# Fitting an antibody to a charged helical surface

The surface our antibody covers is mostly helical and rich in charge. An acidic patch lies in the middle, with leucines, a tryptophan and an arginine toward one end, and histidines and lysines toward the other. It belongs to a DUF4164 family protein from Gammaproteobacteria.

Here is the target: MSNDTLDKLREELDDLGERLKRERDELQVKLNLAKLEAREEWDEAEHKWEHFRAKAARVGREAGEASKEVGAAARLLAEEVKEAYRRIRRLL

And here is the starting antibody Fv: VH: QVQLVQSGAEVKKPGASVKVSCKASGYIYPLSKNGWFRQAPGQGLEWIGDIIPVFGDPNYNEIFKGKATMTADTSTNTAYMELSSLRSEDTAVYYCSRSYKGSNFGYWGQGTLVTVSS VL: DIQMTQRPDSLSASVGDRVTMSCKSSQSLLDSGINIDRLTWYQQKPGQPPKLLIYWSNIRHSGVPDRFSGSGSGTDFTFTISSLQPEDIATYYCQNSNRDTYTFGQGTKVEIK

Predicted structure:
Amino acid sequence: MSNDTLDKLREELDDLGERLKRERDELQVKLNLAKLEAREEWDEAEHKWEHFRAKAARVGREAGEASKEVGAAARLLAEEVKEAYRRIRRLL
Amino acid sequence: QVQLVQSGAEVKKPGASVKVSCKASGYIYPLSKNGWFRQAPGQGLEWIGDIIPVFGDPNYNEIFKGKATMTADTSTNTAYMELSSLRSEDTAVYYCSRSYKGSNFGYWGQGTLVTVSS
Amino acid sequence: DIQMTQRPDSLSASVGDRVTMSCKSSQSLLDSGINIDRLTWYQQKPGQPPKLLIYWSNIRHSGVPDRFSGSGSGTDFTFTISSLQPEDIATYYCQNSNRDTYTFGQGTKVEIK
Repeated sequence: MSNDTLDKLREELDDLGERLKRERDELQVKLNLAKLEAREEWDEAEHKWEHFRAKAARVGREAGEASKEVGAAARLLAEEVKEAYRRIRRLL
Repeated sequence: QVQLVQSGAEVKKPGASVKVSCKASGYIYPLSKNGWFRQAPGQGLEWIGDIIPVFGDPNYNEIFKGKATMTADTSTNTAYMELSSLRSEDTAVYYCSRSYKGSNFGYWGQGTLVTVSS
Repeated sequence: DIQMTQRPDSLSASVGDRVTMSCKSSQSLLDSGINIDRLTWYQQKPGQPPKLLIYWSNIRHSGVPDRFSGSGSGTDFTFTISSLQPEDIATYYCQNSNRDTYTFGQGTKVEIK
């Protein structure tokens, strides 16, 4: 994987992370008084978010092909977190 | 719904290793944790560690780091825990468990007795 | 690490009695973000694996009879059996359910007089 391609992957994951964090922060303030079902969905979403951050943090610390695989896993986790936030928003 | 079946009882000598398996059947929530616990005769429960099989990211109780090694094979829905350098104090029933939606251990295997004696 | 202390170590009661036991943690188990306490109660009968009864201090797991309940917050928690049944003879464990570590109390053994 070229340095330019790796740099673009890092930028993509950083952008995804920032957008997800903003949505997370918006939802988080509403959960203190939410119904049990929403709080359970949030707990699962936090699990996925935690793994997304861990995978994204590895991109750029590892050599090309390893970063490509970890980056692909991070993208999939980002989609799962987005979908989880949509479900939580419906429950609030 | 979820059933966990562990490998059979083992008798080991001090210094040996043992590998306990835990096969899951039924629906498995993709990000559920597989937890490992032990209970010495007449004693309470002790957490050894957990692993999320799809990520292979083990989290160990500090006192078991270097002693326990957890792995998982998602193609067979089987988790493994290996204990090295066994001592008589390691004699216990070892349990595997699967979390219900991430962090609540709601499914338990039948236990595996490991006896360490000289 | 978070240490969990249960009281009493054992108790003996008659069928139909209300039974209570306590669990104290060395640190708050409150997750203020979602306003829950990460405290779990298990039942363990002799020769059997533990059975999850209560999670988040007061939520009954699916299929758990209504006579089992949990209460408390922060560091002080209570588990109650409203009317003791013969099949409730067991040891009951509280557990810190923090995602980072899982520590158990030493257990409370419940026997029938």

Every structure and outcome we discuss is computed, and would take experiments to confirm. Antibody residues carry H: for the heavy chain or L: for the light chain, numbered sequentially along each, while target residues have no prefix. Each trial makes several replacements in the best design so far, which we call the parent.

## Trial 1

We begin with H:K33->N/H:S103->H/L:G33->S. The lysine only brushes H47, the serine has no lasting contact, and the glycine grazes Q28, L31 and N32.

The prediction is essentially unchanged, so we keep the parent. The new residues hardly engage the target. Elsewhere, H:D57 gains a salt bridge to R58, but L:S32 loses its backbone hydrogen bond to N32 and L:D31 sits near the like-charged D43. These effects may cancel.

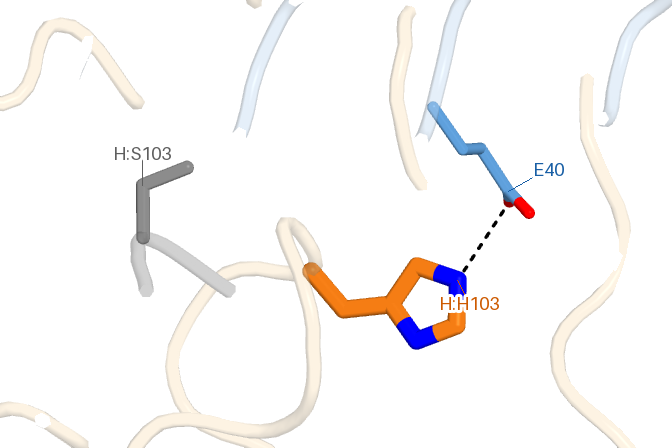
H:S103->H near E40, with the old binder overlaid on the new pose; old side chains are gray, new ones orange and target residues blue. These views use one predicted model apiece and draw its polar contacts as dashes; only those that persist from model to model count as bonds in the text.

## Trial 2

Next comes H:Y29->K/L:I34->V/L:I36->Q/L:Y55->E. The tyrosines hydrogen-bond to E44 and E40, respectively. Both isoleucines rest against R39, and L:I34 also reaches L31 and W42.

The modelled interface deteriorates sharply, leaving no reliable binding arrangement. Placing a glutamate beside E40 could cause repulsion, and the isoleucine replacements remove nonpolar surface, but we cannot separate these effects.

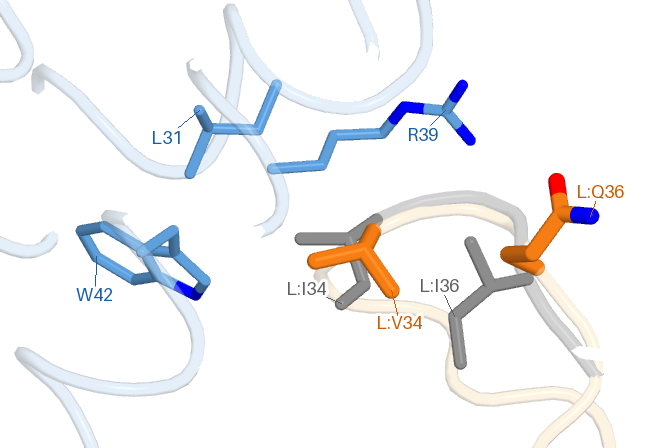
L:I34->V/L:I36->Q beside L31, R39 and W42, overlaid on the parent's pose.

## Trial 3

Now consider H:L31->M/L:S32->R/L:R99->I. The leucine lies against K48, the serine has its backbone hydrogen bond with N32, and the arginine, in CDR-L3, forms salt bridges with D43 and E50.

This variant comes out far behind in the prediction and cannot be placed with confidence. One plausible cost is that isoleucine offers those acids no charged partner.

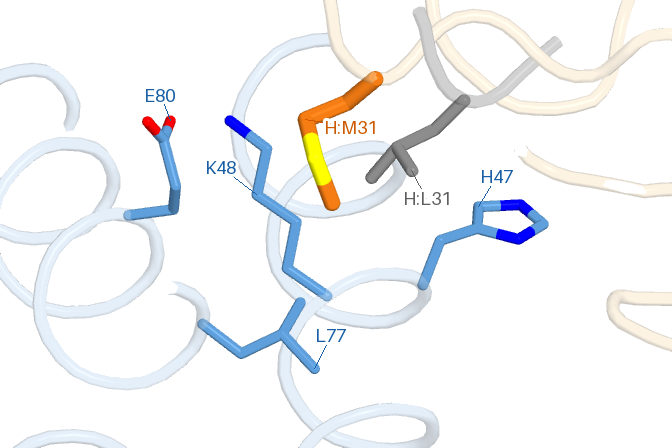
H:L31->M with H47, K48, L77 and E80.

## Trial 4

In H:D57->Q/H:S103->I/L:G33->D/L:R38->Y, the aspartate is only just in reach of H51 and K55, and the serine and glycine make little or no contact. L:R38 forms a salt bridge with D43.

The modelled interaction gets much weaker, with no dependable geometry to inspect. Tyrosine cannot replace the arginine's charge, which may matter opposite so acidic a patch.

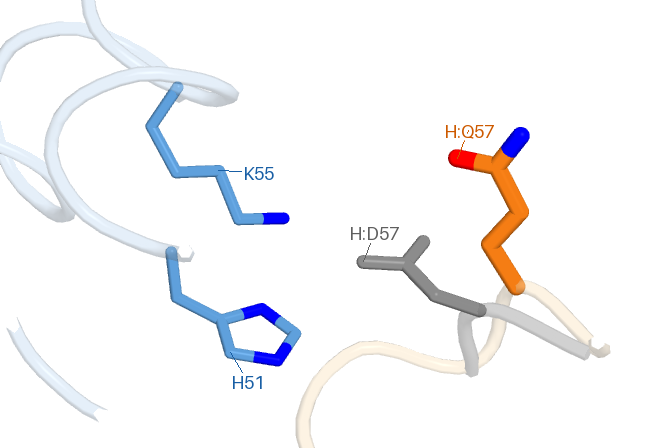
H:D57->Q near H51 and K55, superimposed on the parent's pose.

## Trial 5

With H:L31->I/H:F55->N/H:G102->S, we alter every heavy-chain CDR. The leucine touches K48, the phenylalanine leans on K55 and L77, and the glycine backbone hydrogen-bonds to E44.

The combination is expected to reduce affinity greatly, and no convincing complex emerges. Polar asparagine is probably a poor partner for L77 and the hydrocarbon stem of K55, though the other replacements may contribute.

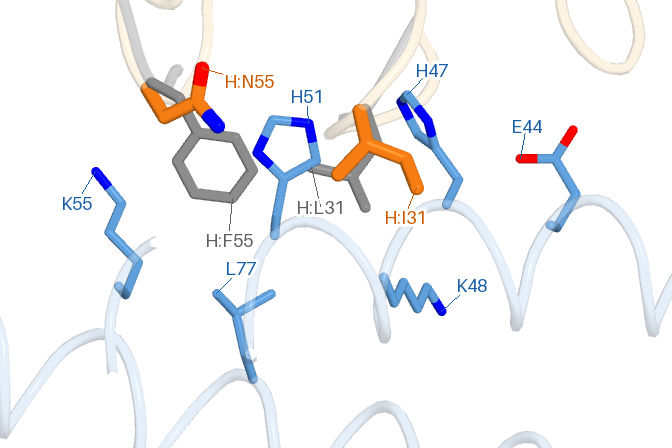
H:L31->I/H:F55->N in the parent's pose, with E44, K48, K55 and L77.

## Trial 6

Take H:I52->G/H:S103->D/L:N35->D. The isoleucine sits against H47 and H51, and the serine has no steady partner. The asparagine touches N32 and makes a backbone hydrogen bond with R39.

In the prediction, this design falls far behind, its placement uncertain. Glycine removes the side chain that meets the histidines, and extra negative charge may be unwelcome near the target's acids.

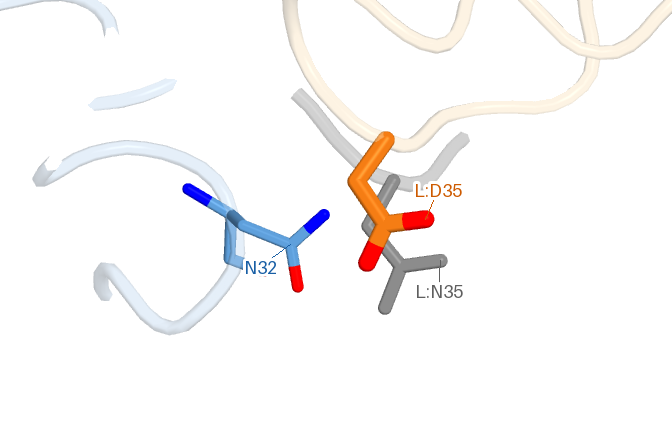
L:N35->D beside N32, overlaid on the parent's pose.

## Trial 7

Here we have H:I52->T/H:K101->V/H:S103->R. Alongside that histidine-facing isoleucine and the unengaged serine, we change a CDR-H3 lysine that skims D43 and E44.

The modelled interface deteriorates badly, and we get no trustworthy contacts. Net charge is preserved, so the cause may be where the charge sits, or the smaller, more polar side chain at H:52.

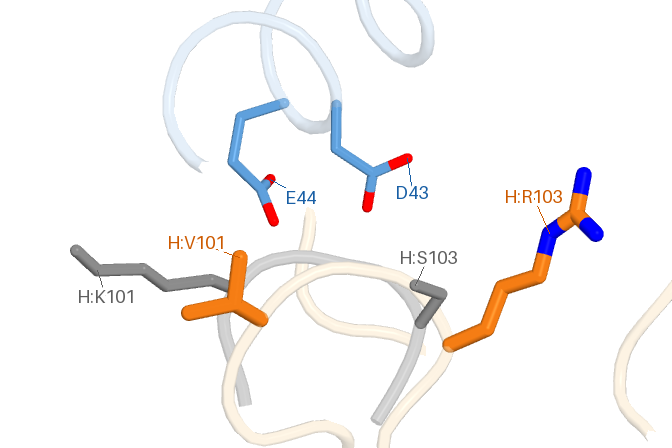
H:K101->V/H:S103->R near D43 and E44, shown in the parent's pose.

## Trial 8

The replacements are H:I52->L/H:K101->H/L:I59->V. H:I52 meets H47 and H51, H:K101 lightly touches the acidic patch, and L:I59, in CDR-L2, rests on L36.

We see a much weaker modelled interaction, without a well-defined pose. Leucine is about as nonpolar as isoleucine, so shape may matter at H:52. Losing the lysine's charge or shortening the contact with L36 could equally be responsible.

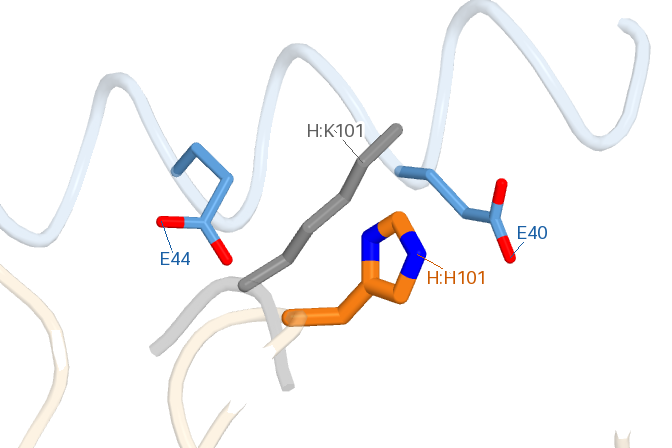
H:K101->H near E40 and E44, superimposed on the parent's pose.

## Trial 9

Now to H:F55->L/L:G33->T/L:Y102->F. The phenylalanine contacts K55 and L77, the glycine grazes Q28, L31 and N32, and the tyrosine has no stable contact.

The modelled interface improves, and this design becomes the parent. H:L55 keeps both neighbours, adds H51 and makes a backbone hydrogen bond with K55. L:T33 settles against Q28 and W42 while its backbone hydrogen-bonds to that of N32. Elsewhere, H:Y29 gains a hydrogen bond to K48, and H:K101 a salt bridge to E41. A closer fit at both ends of the site is the likely explanation.

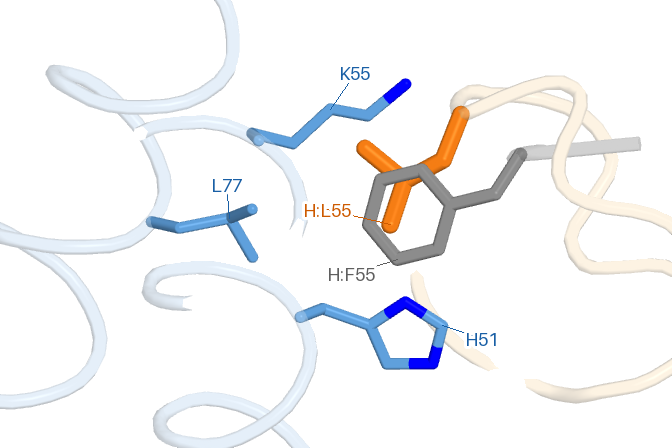
H:F55->L among H51, K55 and L77.

## Trial 10

From this parent comes H:K101->R/H:G102->A/L:T33->M. The lysine pairs with E41 and touches E44, the glycine backbone bonds to E44, and the threonine engages Q28, W42 and N32.

The two designs come out about level in the prediction, and the parent stays. H:R101 forms salt bridges with E40 and E44, H:A102 touches H47, and L:M33 still meets Q28 and W42. Backbone hydrogen bonds to N32 and E44 disappear, perhaps offsetting the gains.

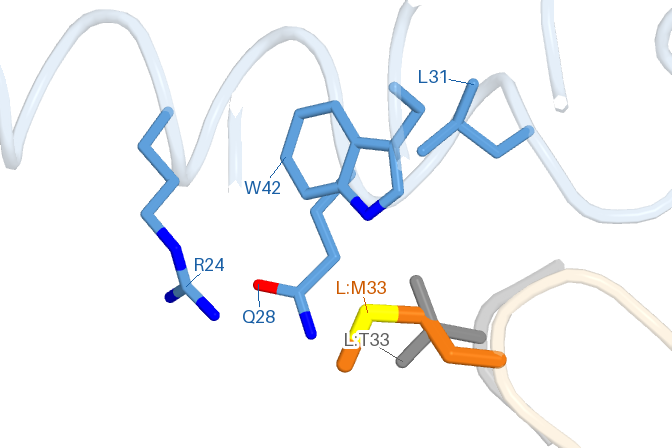
L:T33->M with R24, Q28, L31 and W42.

## Trial 11

Consider H:D57->Q/L:W56->E/L:I59->M/L:R99->N. In this parent, the aspartate hydrogen-bonds to H51 and pairs with K55. The tryptophan spans L36, R39, E40 and D43, the isoleucine touches L36, and the arginine pairs with D43 while resting on E46.

These replacements are expected to reduce affinity severely, and the antibody finds no clear placement. Exchanging a broad ring for an acid near E40 and D43, while also removing a positive charge, plausibly harms both packing and electrostatics.

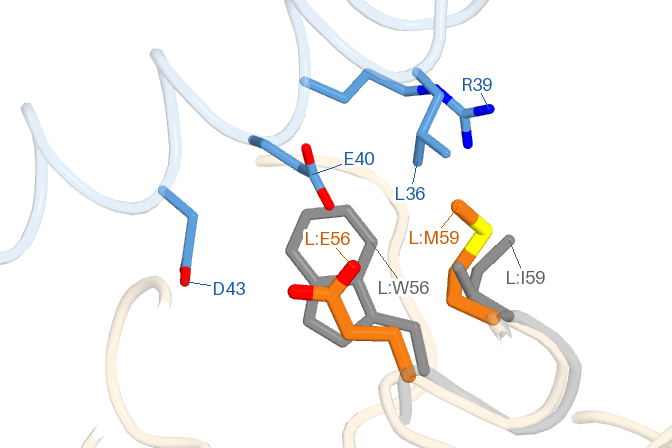
L:W56->E/L:I59->M in the parent's pose, beside L36, R39, E40 and D43.

## Trial 12

Next is H:L55->F/H:G102->A/L:D31->G/L:T33->G. The leucine meets H51, K55 and L77, and the glycine bonds to E44. The aspartate has no steady contact, while the threonine engages Q28, W42 and N32.

The variant comes out behind in the prediction. H:A102 preserves the E44 bond, and H:F55 touches K55, A73 and L77 but lacks the backbone hydrogen bond. L:G33 merely brushes Q28, and L:S32 loses its bond to N32. Undoing two replacements from trial 9 probably gives back some of that fit.

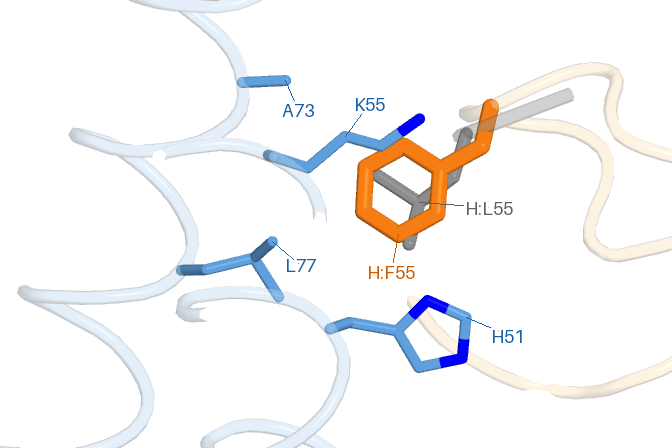
H:L55->F with H51, K55, A73 and L77.

## Trial 13

In H:I28->T/H:L55->F/L:I34->L/L:R99->W, H:I28 has no regular partner, and H:L55 meets H51, K55 and L77. L:I34 lies against L31, R39 and W42, and L:R99 pairs with D43.

The modelled interaction gets weaker. L:L34 retains the isoleucine's contacts, although L:T33 loses W42 and L:S32 its bond to N32. L:W99 touches H47 and hydrogen-bonds to D43, but cannot form a salt bridge. H:F55 again lacks the backbone bond to K55, a possible cost shared with trial 12.

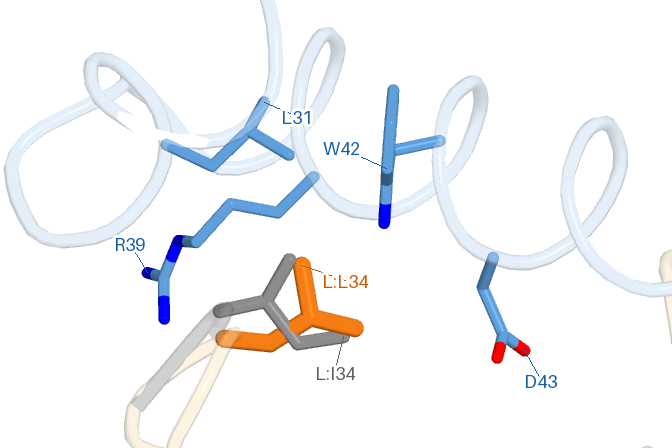
L:I34->L among L31, R39, W42 and D43.

## Trial 14

We turn to H:V54->I/H:K101->R/H:G102->P/H:N104->R. Neither the valine nor the asparagine steadily contacts the target. The lysine pairs with E41, and the glycine backbone bonds to E44.

This design comes out ahead in the prediction and takes over as parent. H:R104 forms a salt bridge with E40, and H:P102 trades the glycine's hydrogen bond for packing against E44 and H47. H:L31 gains a backbone hydrogen bond with H47, though H:Y29 loses its bond to K48. H:R101 only skims the acids, and H:I54 stays unengaged. The added charge and a stiffer loop may both help, but neither is tested alone.

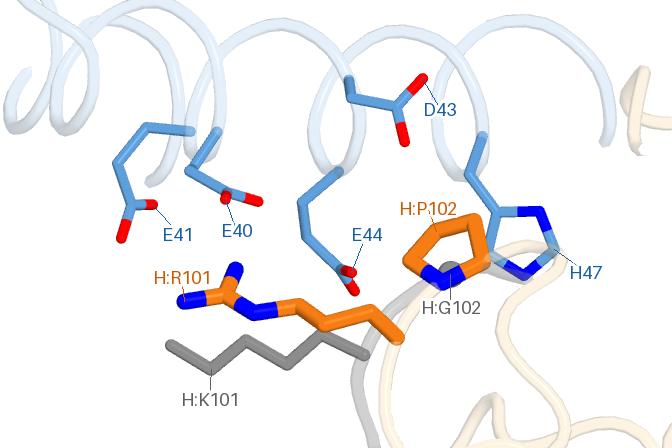
H:G102->P/H:K101->R with E40, E41, D43, E44 and H47.

## Trial 15

Now we have H:L55->H/H:R101->H/L:W56->N. The leucine contacts H51 and K55, the arginine lies loosely by E40, E41 and E44, and the tryptophan covers L36, R39, E40 and D43.

The modelled interface deteriorates steeply, with no credible pose. Asparagine is probably too small to stand in for the tryptophan, although either histidine could add to the loss.

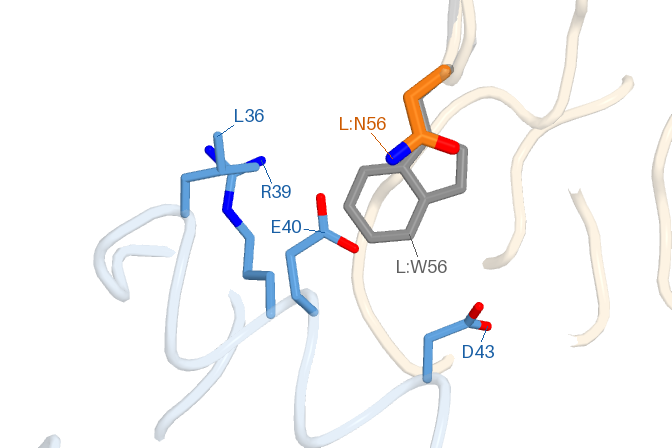
L:W56->N beside L36, R39, E40 and D43, overlaid on the parent's pose.

## Trial 16

Take H:Y29->R/H:L31->T/L:Y55->F. H:Y29 rests on E44, H:L31 touches H47, K48 and L77, and the framework residue L:Y55 hydrogen-bonds to E40.

Predicted affinity is about the same, so the parent stands. H:R29 forms a salt bridge with E44, and H:R101 pairs with E41 and E44. H:T31 keeps K48 and the backbone bond to H47 but gives up L77, while L:F55 lacks the hydroxyl for E40. New charge pairs seem to balance these losses.

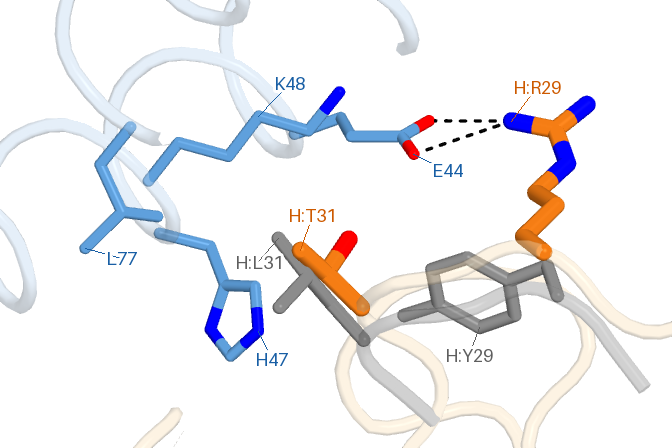
H:L31->T/H:Y29->R with E44, H47, K48 and L77.

## Trial 17

In H:L31->H/L:T33->Y/L:I34->G, the leucine touches H47, K48 and L77. The threonine hydrogen-bonds to Q28 and N32, the isoleucine contacts R39, and both lie against the target's L31 and W42.

The modelled interaction gets far weaker. H:H31 meets K48 and E80, and L:Y33 meets Q28, L33 and W42, but L:G34 holds no steady contact. Removing the isoleucine from its nonpolar neighbours is a likely cause, and new salt bridges from H:R101 to E41 and E44 apparently cannot compensate.

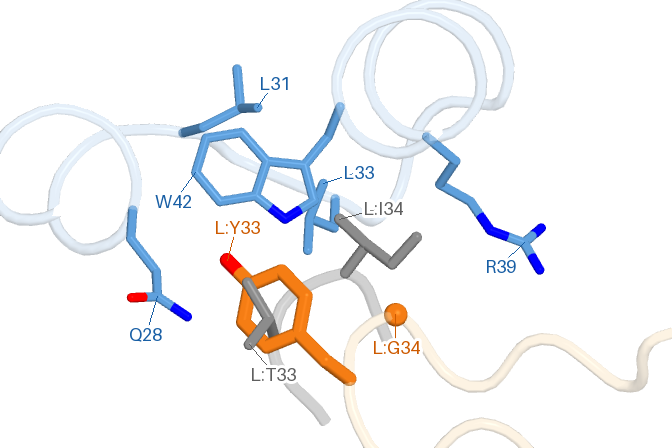
L:T33->Y/L:I34->G among the target's Q28, L31, L33, R39 and W42.

## Trial 18

Consider H:P102->R/L:I34->F/L:W56->Y. The proline sits against E44 and H47, the isoleucine against L31, R39 and W42, and the tryptophan across L36, R39, E40 and D43.

Together they are expected to reduce affinity greatly, and the predicted complex is too uncertain for contacts to explain why. Phenylalanine may be too bulky, tyrosine may cover too little, or the loop may need proline's restraint.

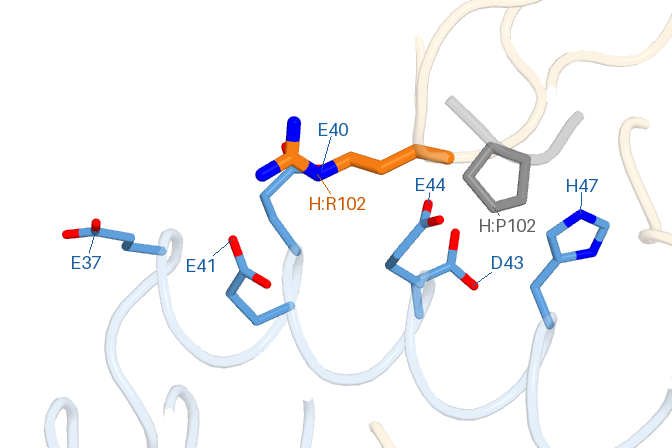
H:P102->R in the parent's pose, near E40, E41, D43, E44 and H47.

## What this target wants

Our best design is the parent from trial 14, which comes out far ahead of the start in the prediction, with a moderately confident interface. It carries H:F55->L/L:G33->T/L:Y102->F together with H:V54->I/H:K101->R/H:G102->P/H:N104->R.

Here is its sequence: VH: QVQLVQSGAEVKKPGASVKVSCKASGYIYPLSKNGWFRQAPGQGLEWIGDIIPILGDPNYNEIFKGKATMTADTSTNTAYMELSSLRSEDTAVYYCSRSYRPSRFGYWGQGTLVTVSS VL: DIQMTQRPDSLSASVGDRVTMSCKSSQSLLDSTINIDRLTWYQQKPGQPPKLLIYWSNIRHSGVPDRFSGSGSGTDFTFTISSLQPEDIATYYCQNSNRDTFTFGQGTKVEIK

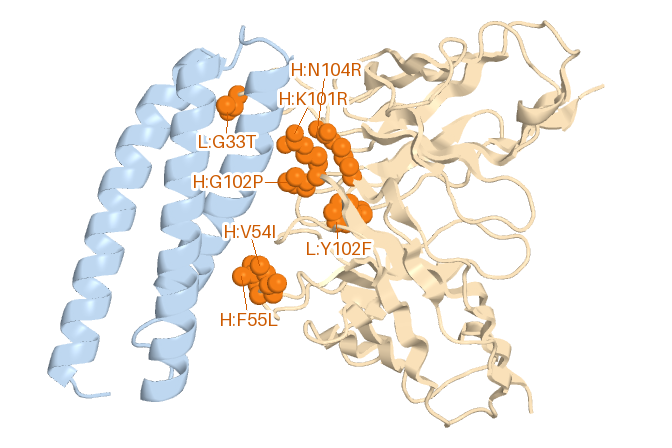
The whole final complex, with the target pale blue, the binder pale orange and side chains that differ from the start as orange spheres.

Because replacements always come in groups, our lessons about single positions are inferences. In the light chain, the predictions favor threonine at L:33 beside Q28 and W42, isoleucine at L:34 against L31, R39 and W42, and tryptophan at L:56 across L36, R39, E40 and D43. In the heavy chain, they favor aliphatic residues by the histidines and lysines: H:I52, H:L55 and H:L31, although threonine is tolerated at H:31 in one combination. Nearby, acidic H:D57 pairs with K55 and R58.

Over the acidic middle, the predictions favor well-placed arginines, with L:R38 at D43, L:R99 at D43 and E50, and H:R104 at E40, alongside a compact proline at H:102. They argue against adding acids opposite this patch, removing the light chain's salt bridges, or shrinking the side chains at H:52, L:34 and L:56. Extra salt bridges bring no predicted gain in the variants that also surrender packing and hydrogen bonds, so the favored binder matches the target's charge while preserving its close fit.